Target, a VRR-NUC domain-containing protein from unclassified Caudoviricetes: MTPEGKVKKFIDKYMAEHFPEAWKYNPPGGAFGKAGVPDKFFLYKGVLIAIEAKAEDGKPTKLQLRNLQQLKEQGAIAAIVKGENLERMDQIRKAVKELLVKRGVETW

Starting binder, a nanobody numbered sequentially along its chain: QVQLQESGGGLVQPGGSLRLSCAASGSISSFDLVGWYRQPPGKQREWVATINDDDETGYADSVKGRFAISRDNAKNTVYLQMNDLKPEDTAVYYCNAATLVGSSWGQGTQVTVSS

This is the structural model for those sequences.
């Protein structure tokens, strides 16, 4: 398994533990996939969570950066996760909680 | 929300240069992404360039090689160096700074490239 593949599995495990009811979608890669879209999408209580997985020393492409920026401006939680970074995933989870409170969906 | 103020726009001849600044009222180190967008006359706003918190950058094809995005965390400012300007670069330029939970837009600065 590649280093990036390990990060993708780590993200899946984390999201299954903390957001088991989230709708999830992994866009296809290769010649028929759209260039630069994040690897993983989760929809949880109206919050779109888009995650680009990278090995620890990986760099996003220009198209990945553009897509992440555009997703953020549209209100998604869009992030790069480099390595099996638990602290980064905890930051994403806190951001989801904060957004749900702000939208009146949760009262934590 | 952090407030953003663009500056550095103006009138310039084709082939000229301008440097835009986006000054933040708070620390820019807390932003995941900072980007420049532009809205040409009568057109929709379009992406120009992005820089992330690791100084990794991306550019639209129409500006690659001519524009450079950078940041100065000590001054809480992101820059767009625009070289070899063309009439089609005429637009209102906006910066957008985003955290995980949201983003902020500046008010824009006009760039006009005309002979």
């Amino acid at each position: 398994m590649t280093p990036e593949g390990k990060v993708k599995k780590f993200i899946d495990k984390y999201m299954a533990e903390h957001f088991p009811e989230a709708w999830k979608y992994n866009p296809p890669g290769g010649a028929f996939g759209k260039a630069g879209v994040p690897d993983k999408f989760f929809l949880y209580k109206g919050v779109l969570i888009a995650i680009e997985a990278k090995a620890e020393d990986g760099k996003p492409t220009k198209l990945q950066l553009r897509n992440l920026q555009q997703l953020k401006e549209q209100g998604a939680i869009a992030a790069i996760v480099k390595g099996e970074n638990l602290e980064r995933m905890d930051q994403i989870r806190k951001a989801v909680k904060e957004l749900l409170v702000k939208r009146g969906v949760e009262t934590w | 929300q952090v407030q953003l103020q663009e500056s550095g726009g103006g009138l310039v001849q084709p082939g000229g240069s301008l440097r835009l600044s986006c000054a933040a009222s708070g620390s820019i180190s807390s932003f995941d992404l900072v980007g420049w967008y532009r809205q040409p006359p009568g057109k929709q706003r379009e992406w120009v360039a992005t820089i992330n918190d690791d100084d990794e950058t991306g550019y639209a094809d129409s500006v690659k090689g001519r524009f450079a995005i950078s940041r100065d965390n000590a001054k809480n400012t992101v820059y767009l160096q625009m070289n070899d300007l063309k009439p089609e670069d005429t637009a209102v330029y906006y910066c957008n700074a985003a955290t995980l939970v949201g983003s902020s837009w500046g008010q824009g600065t006009q760039v006009t490239v005309s002979s």

The site was largely helical. The nanobody's CDR1 and framework met target Leu68, Gln69, Lys72 and Glu73, CDR2 lay by target Lys59, Pro60, Leu65 and Lys82, and CDR3 reached target Gln91, Ile92, Ala95 and Glu98. All structures and binding outcomes were computed, and none was measured. Each step mutated the incumbent, the best design so far, and was compared with it.

In the first step, L100V and V101Y in CDR3 were predicted to strongly disfavor binding. Binder Leu100 had rested against target Gln91, Ile92 and Ala95, and binder Val101 against Ala95 and Glu98. The variant could not be placed reliably. Shortening one side chain while enlarging its neighbor may have spoiled the fit against this helix.

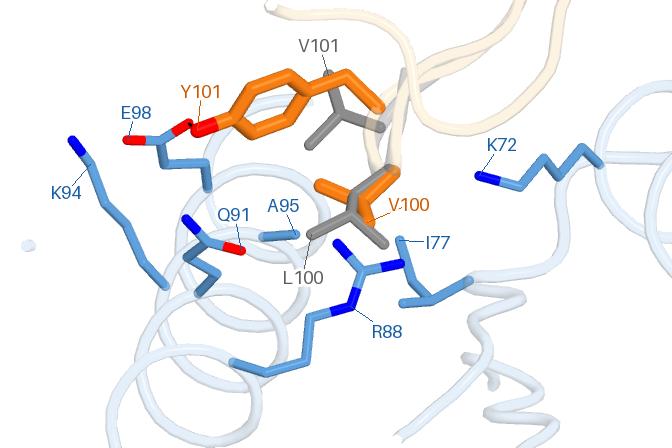
L100V and V101Y near target Gln91, Ala95 and Glu98, with old side chains gray, new ones orange and target residues blue. The close-ups each come from a single predicted structure, whose polar contacts are dashed; only those that persist from model to model count as bonds in the text.

D32G with L100V pushed predicted binding sharply downward, leaving no dependable pose. Glycine removed the carboxylate through which CDR1 had formed salt bridges with target Lys72 and Arg88, while valine again shortened position 100. Either loss could have been responsible.

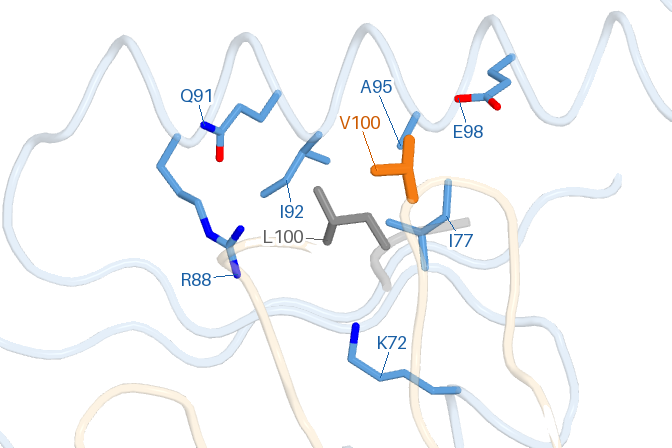
L100V, overlaid on the earlier pose, near target Gln91, Ile92 and Ala95.

For V34H with L100G, the predicted verdict was unfavorable, and the pose was uncertain. Binder Val34 in CDR1 had only grazed target Gln69. Histidine brought a polar ring there, while glycine deleted the leucine's nonpolar contact surface, and their effects could not be separated.

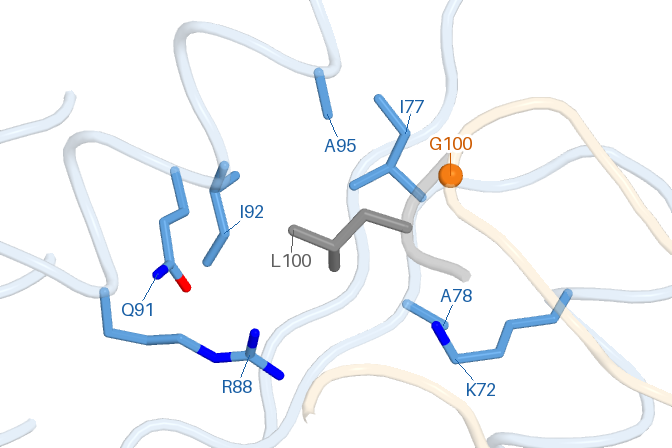
L100G, overlaid on the earlier pose, near target Ile77, Ile92 and Ala95.

With N52V and E56W in CDR2, computed binding was about unchanged from the incumbent. Valine kept the asparagine's contact with target Leu65. Tryptophan gave up the salt bridge to target Lys82, but lay against Lys59, Pro60 and Leu65 and hydrogen-bonded to the Pro60 backbone. CDR3 gained contacts while CDR1 lost some, so the changes may have cancelled out.

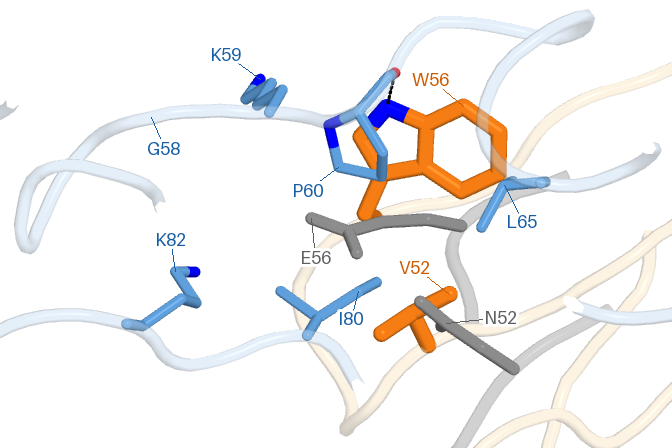
E56W and N52V near target Lys59, Pro60, Leu65 and Lys82.

N52T alone had a neutral predicted influence on binding. Threonine only brushed target Leu65 and Ile80, and binder Asn96 and Val101 lost contacts with target Gln69 and Glu98, respectively. The asparagine's closer contact with Leu65 thus seemed dispensable.

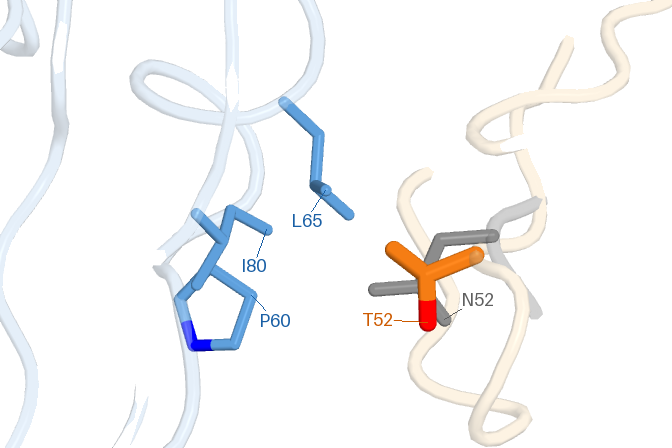
N52T beside target Pro60, Leu65 and Ile80.

T99S and S103A in CDR3 moved predicted binding neither up nor down. Binder position 99 hydrogen-bonded to target Lys72 through its backbone, which serine preserved. Alanine at 103 lost only glancing contacts with target Lys72 and Glu73, suggesting that little had depended on them.

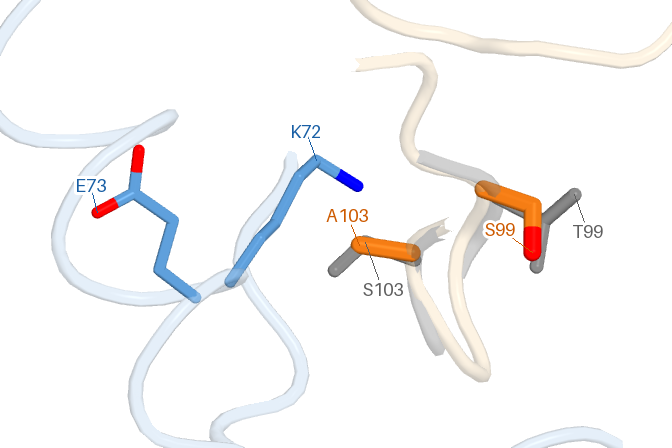
T99S and S103A near target Lys72 and Glu73.

For T99G with V101I, the computed verdict was favorable, and the variant became the incumbent. Glycine retained the backbone hydrogen bond to target Lys72. Isoleucine kept target Ala95 and exchanged Glu98 for Leu99, a better partner for a hydrocarbon side chain. That could explain the gain, although glycine's flexibility might also have helped.

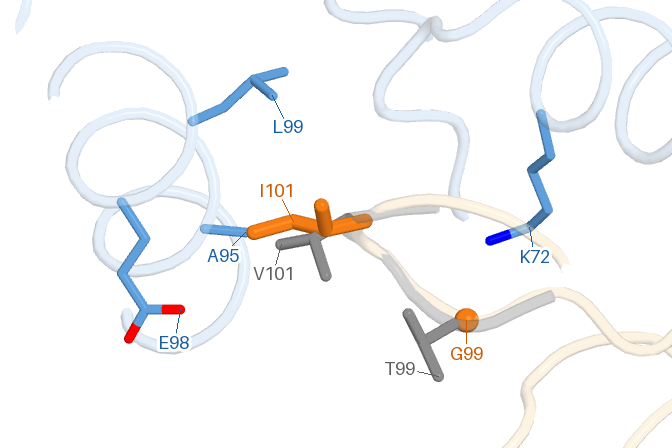
V101I and T99G near target Lys72, Ala95, Glu98 and Leu99.

With L33R and E56F, predicted binding was greatly weakened relative to the new incumbent, and no reliable pose emerged. Binder Leu33 in CDR1 had nestled against target Leu68, Gln69 and Lys72, where arginine introduced a positive charge. Phenylalanine removed the acid that had paired with target Lys82.

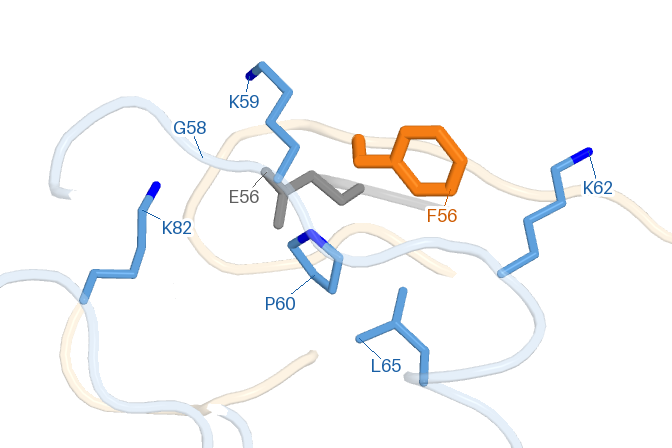
E56F near target Lys59, Pro60 and Lys82.

G35Y and L100K were predicted to strongly disfavor binding, again without a trustworthy pose. Tyrosine added a large ring in CDR1 where glycine had scarcely reached target Gln69. Lysine brought charge to the leucine's place by target Ile92 and Ala95. Crowding and the burial of a charge were both plausible causes.

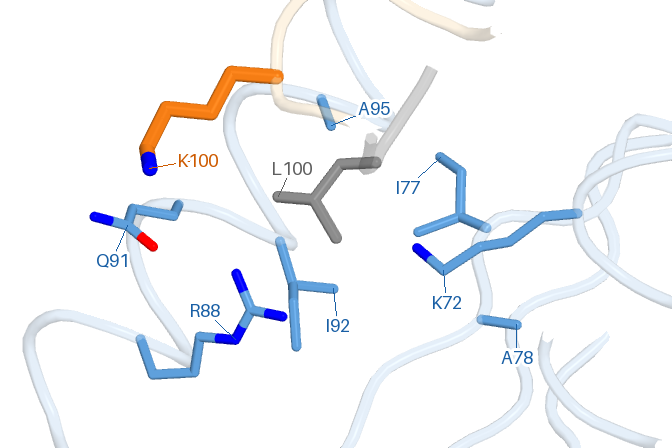
L100K, overlaid on the earlier pose, near target Arg88, Ile92 and Ala95.

L33R by itself drove predicted binding steeply downward and left the pose unresolved. It was therefore sufficient for a large loss without E56F. Arginine probably suited neither the nonpolar surface of target Leu68 nor the like charge of target Lys72.

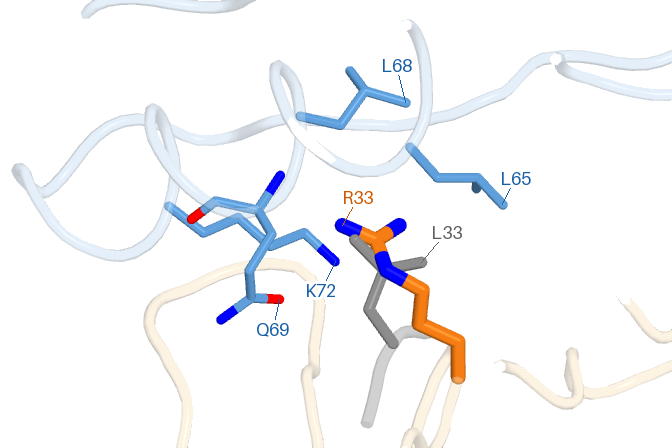
L33R among target Leu65, Leu68, Gln69 and Lys72.

For L33M, the predicted verdict was favorable, and the mutation was carried forward. Methionine kept the leucine's contacts with target Leu68, Gln69 and Lys72 and also reached Leu65. Long and flexible like arginine, but uncharged, it apparently fitted this largely nonpolar surface well.

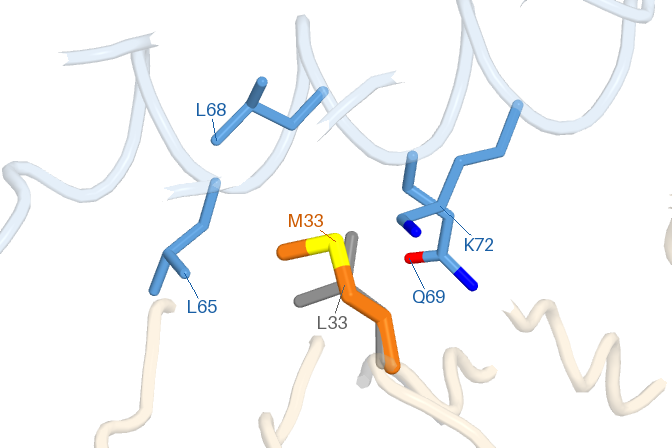
L33M among target Leu65, Leu68, Gln69 and Lys72.

With V34F and E56D, computed binding improved relative to the incumbent, and both were kept. Phenylalanine, like valine, only grazed target Gln69. Aspartate retained target Pro60 and Lys82 and added a salt bridge to Lys59. Binder Tyr37 gained a hydrogen bond to target Gln69 and binder Leu100 reached Ile77, although Met33 lost Leu65 and other contacts lapsed. The extra charge pairing may have helped, but neither mutation was tested alone.

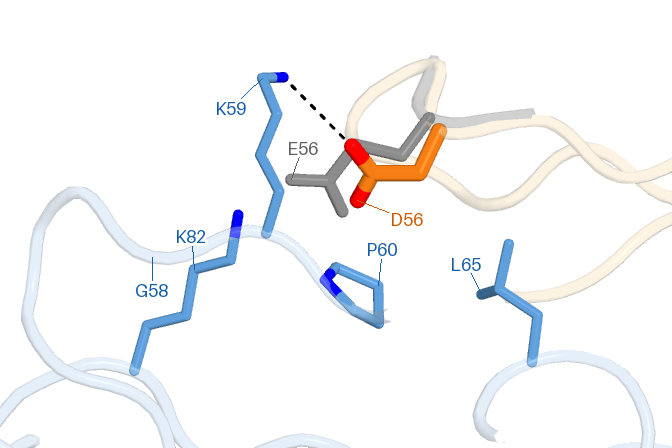
E56D near target Lys59, Pro60 and Lys82.

T50S in CDR2 was predicted to disfavor binding. Serine preserved the hydrogen bond to target Gln69 but lost the threonine's packing against it, and binder Tyr37 lost its own bond to Gln69. Despite contacts gained elsewhere, the missing methyl group seemed to have supported this polar cluster.

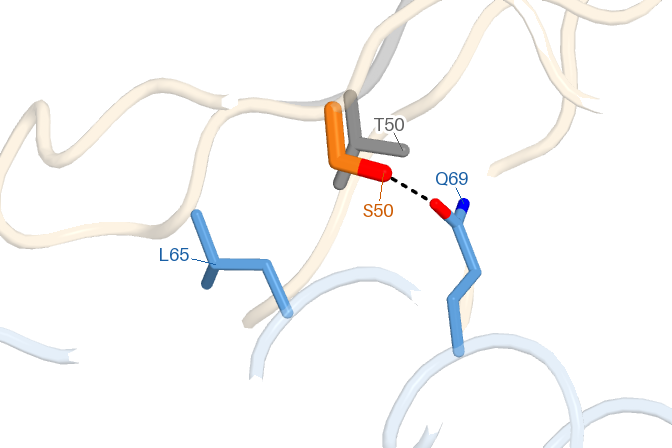
T50S beside target Leu65 and Gln69.

D32E with G99F sent predicted binding far downward. The longer acid kept the salt bridge to target Arg88 but merely leaned against Lys72. Phenylalanine retained the backbone bond to Lys72, while binder Leu100 lost target Ile77. A broken charge pair or a ring that shifted CDR3 could have outweighed the new salt bridge between binder Asp54 and target Lys59.

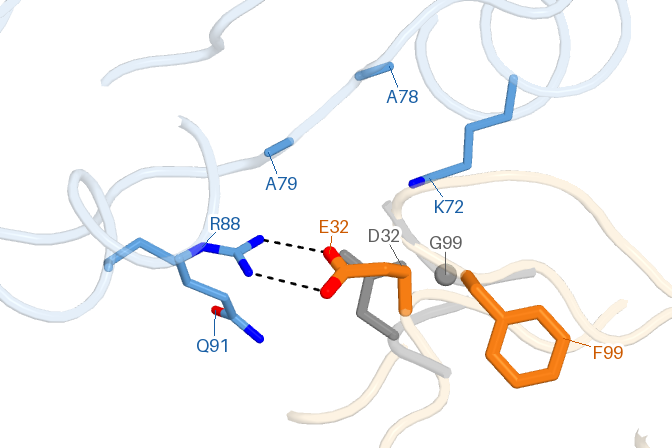
D32E and G99F near target Lys72, Ala78 and Arg88.

For N52Q, the computed verdict was strongly unfavorable. The longer amide left target Leu65 and only skimmed Pro60, Ile80 and Lys82. Some contacts formed elsewhere, but binder Thr50 lost its hydrogen bond to target Gln69, Trp47 lost Arg66, and Asp56 lost Pro60. Since valine and threonine had been tolerated, the extra length probably disturbed the seating of CDR2.

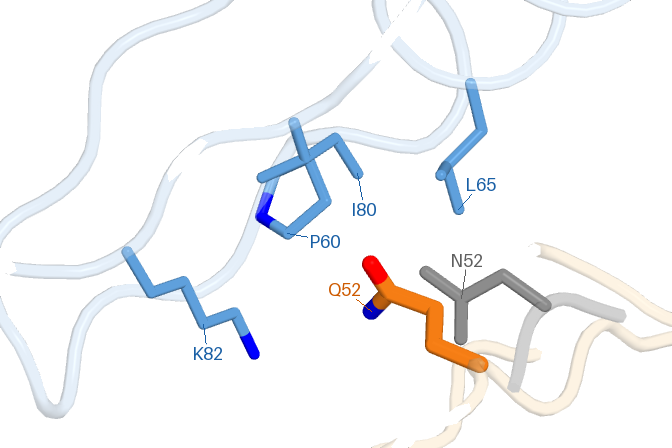
N52Q near target Pro60, Leu65, Ile80 and Lys82.

With I28L and N52T, predicted binding improved relative to the incumbent, and both were retained. Position 28 in CDR1 made no persistent target contact before or after. Thr52 again only brushed target Leu65 and Ile80, while binder Thr50 gained contact with Leu65. N52T had been neutral in an earlier background, so the credit could not be assigned, and the contacts explained little.

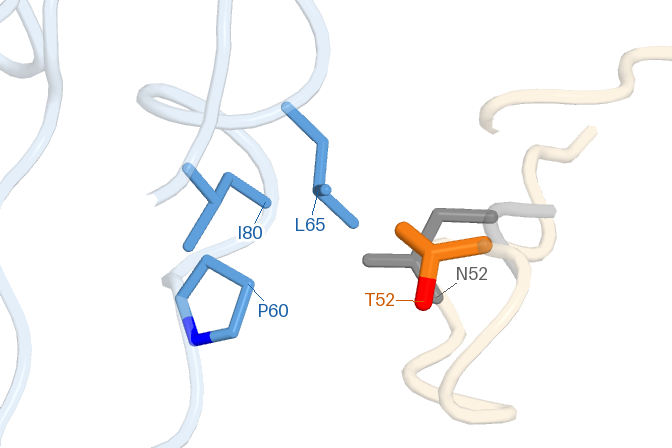
N52T beside target Pro60, Leu65 and Ile80.

This variant was the best overall, carrying I28L, L33M, V34F, N52T, E56D, T99G and V101I. Its interface was modelled with confidence, and its predicted binding was far better than that of the starting design.

Final binder: QVQLQESGGGLVQPGGSLRLSCAASGSLSSFDMFGWYRQPPGKQREWVATITDDDDTGYADSVKGRFAISRDNAKNTVYLQMNDLKPEDTAVYYCNAAGLIGSSWGQGTQVTVSS

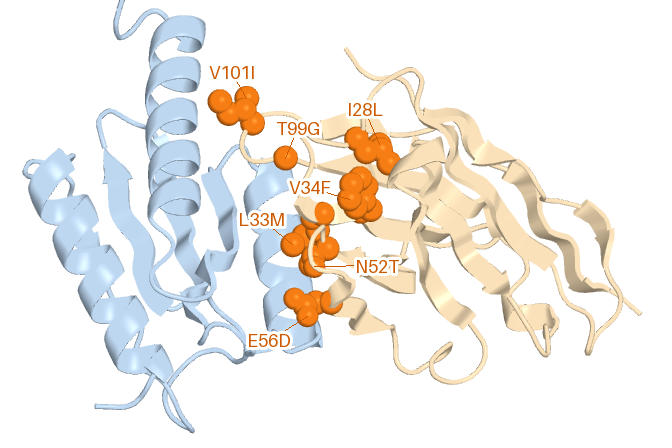
The final complex, with the target pale blue, the binder pale orange and side chains that differ from the start as orange spheres.

Taken together, the predictions favored a binder with nonpolar contacts on the target's helices and acids facing its basic residues. Methionine at binder position 33 suited target Leu68, Gln69 and Lys72, while Leu100 and Ile101 covered target Ile77, Ile92, Ala95 and Leu99. Binder Tyr37, Trp47 and Thr50 hydrogen-bonded to target Gln69, and position 99 needed no side chain to hold target Lys72. Binder Asp32 paired with target Lys72 and Arg88, Asp54 and Asp56 with Lys82, and Asp61 with Lys62, although one variant tolerated tryptophan at 56. Position 52 was best kept compact.

The clearest things to avoid were arginine at 33, glutamine at 52 and serine at 50. Every variant that replaced Leu100 or Asp32, or put a ring at 35 or 99, was also predicted to bind less well, but each carried a second mutation, so those cautions were less certain.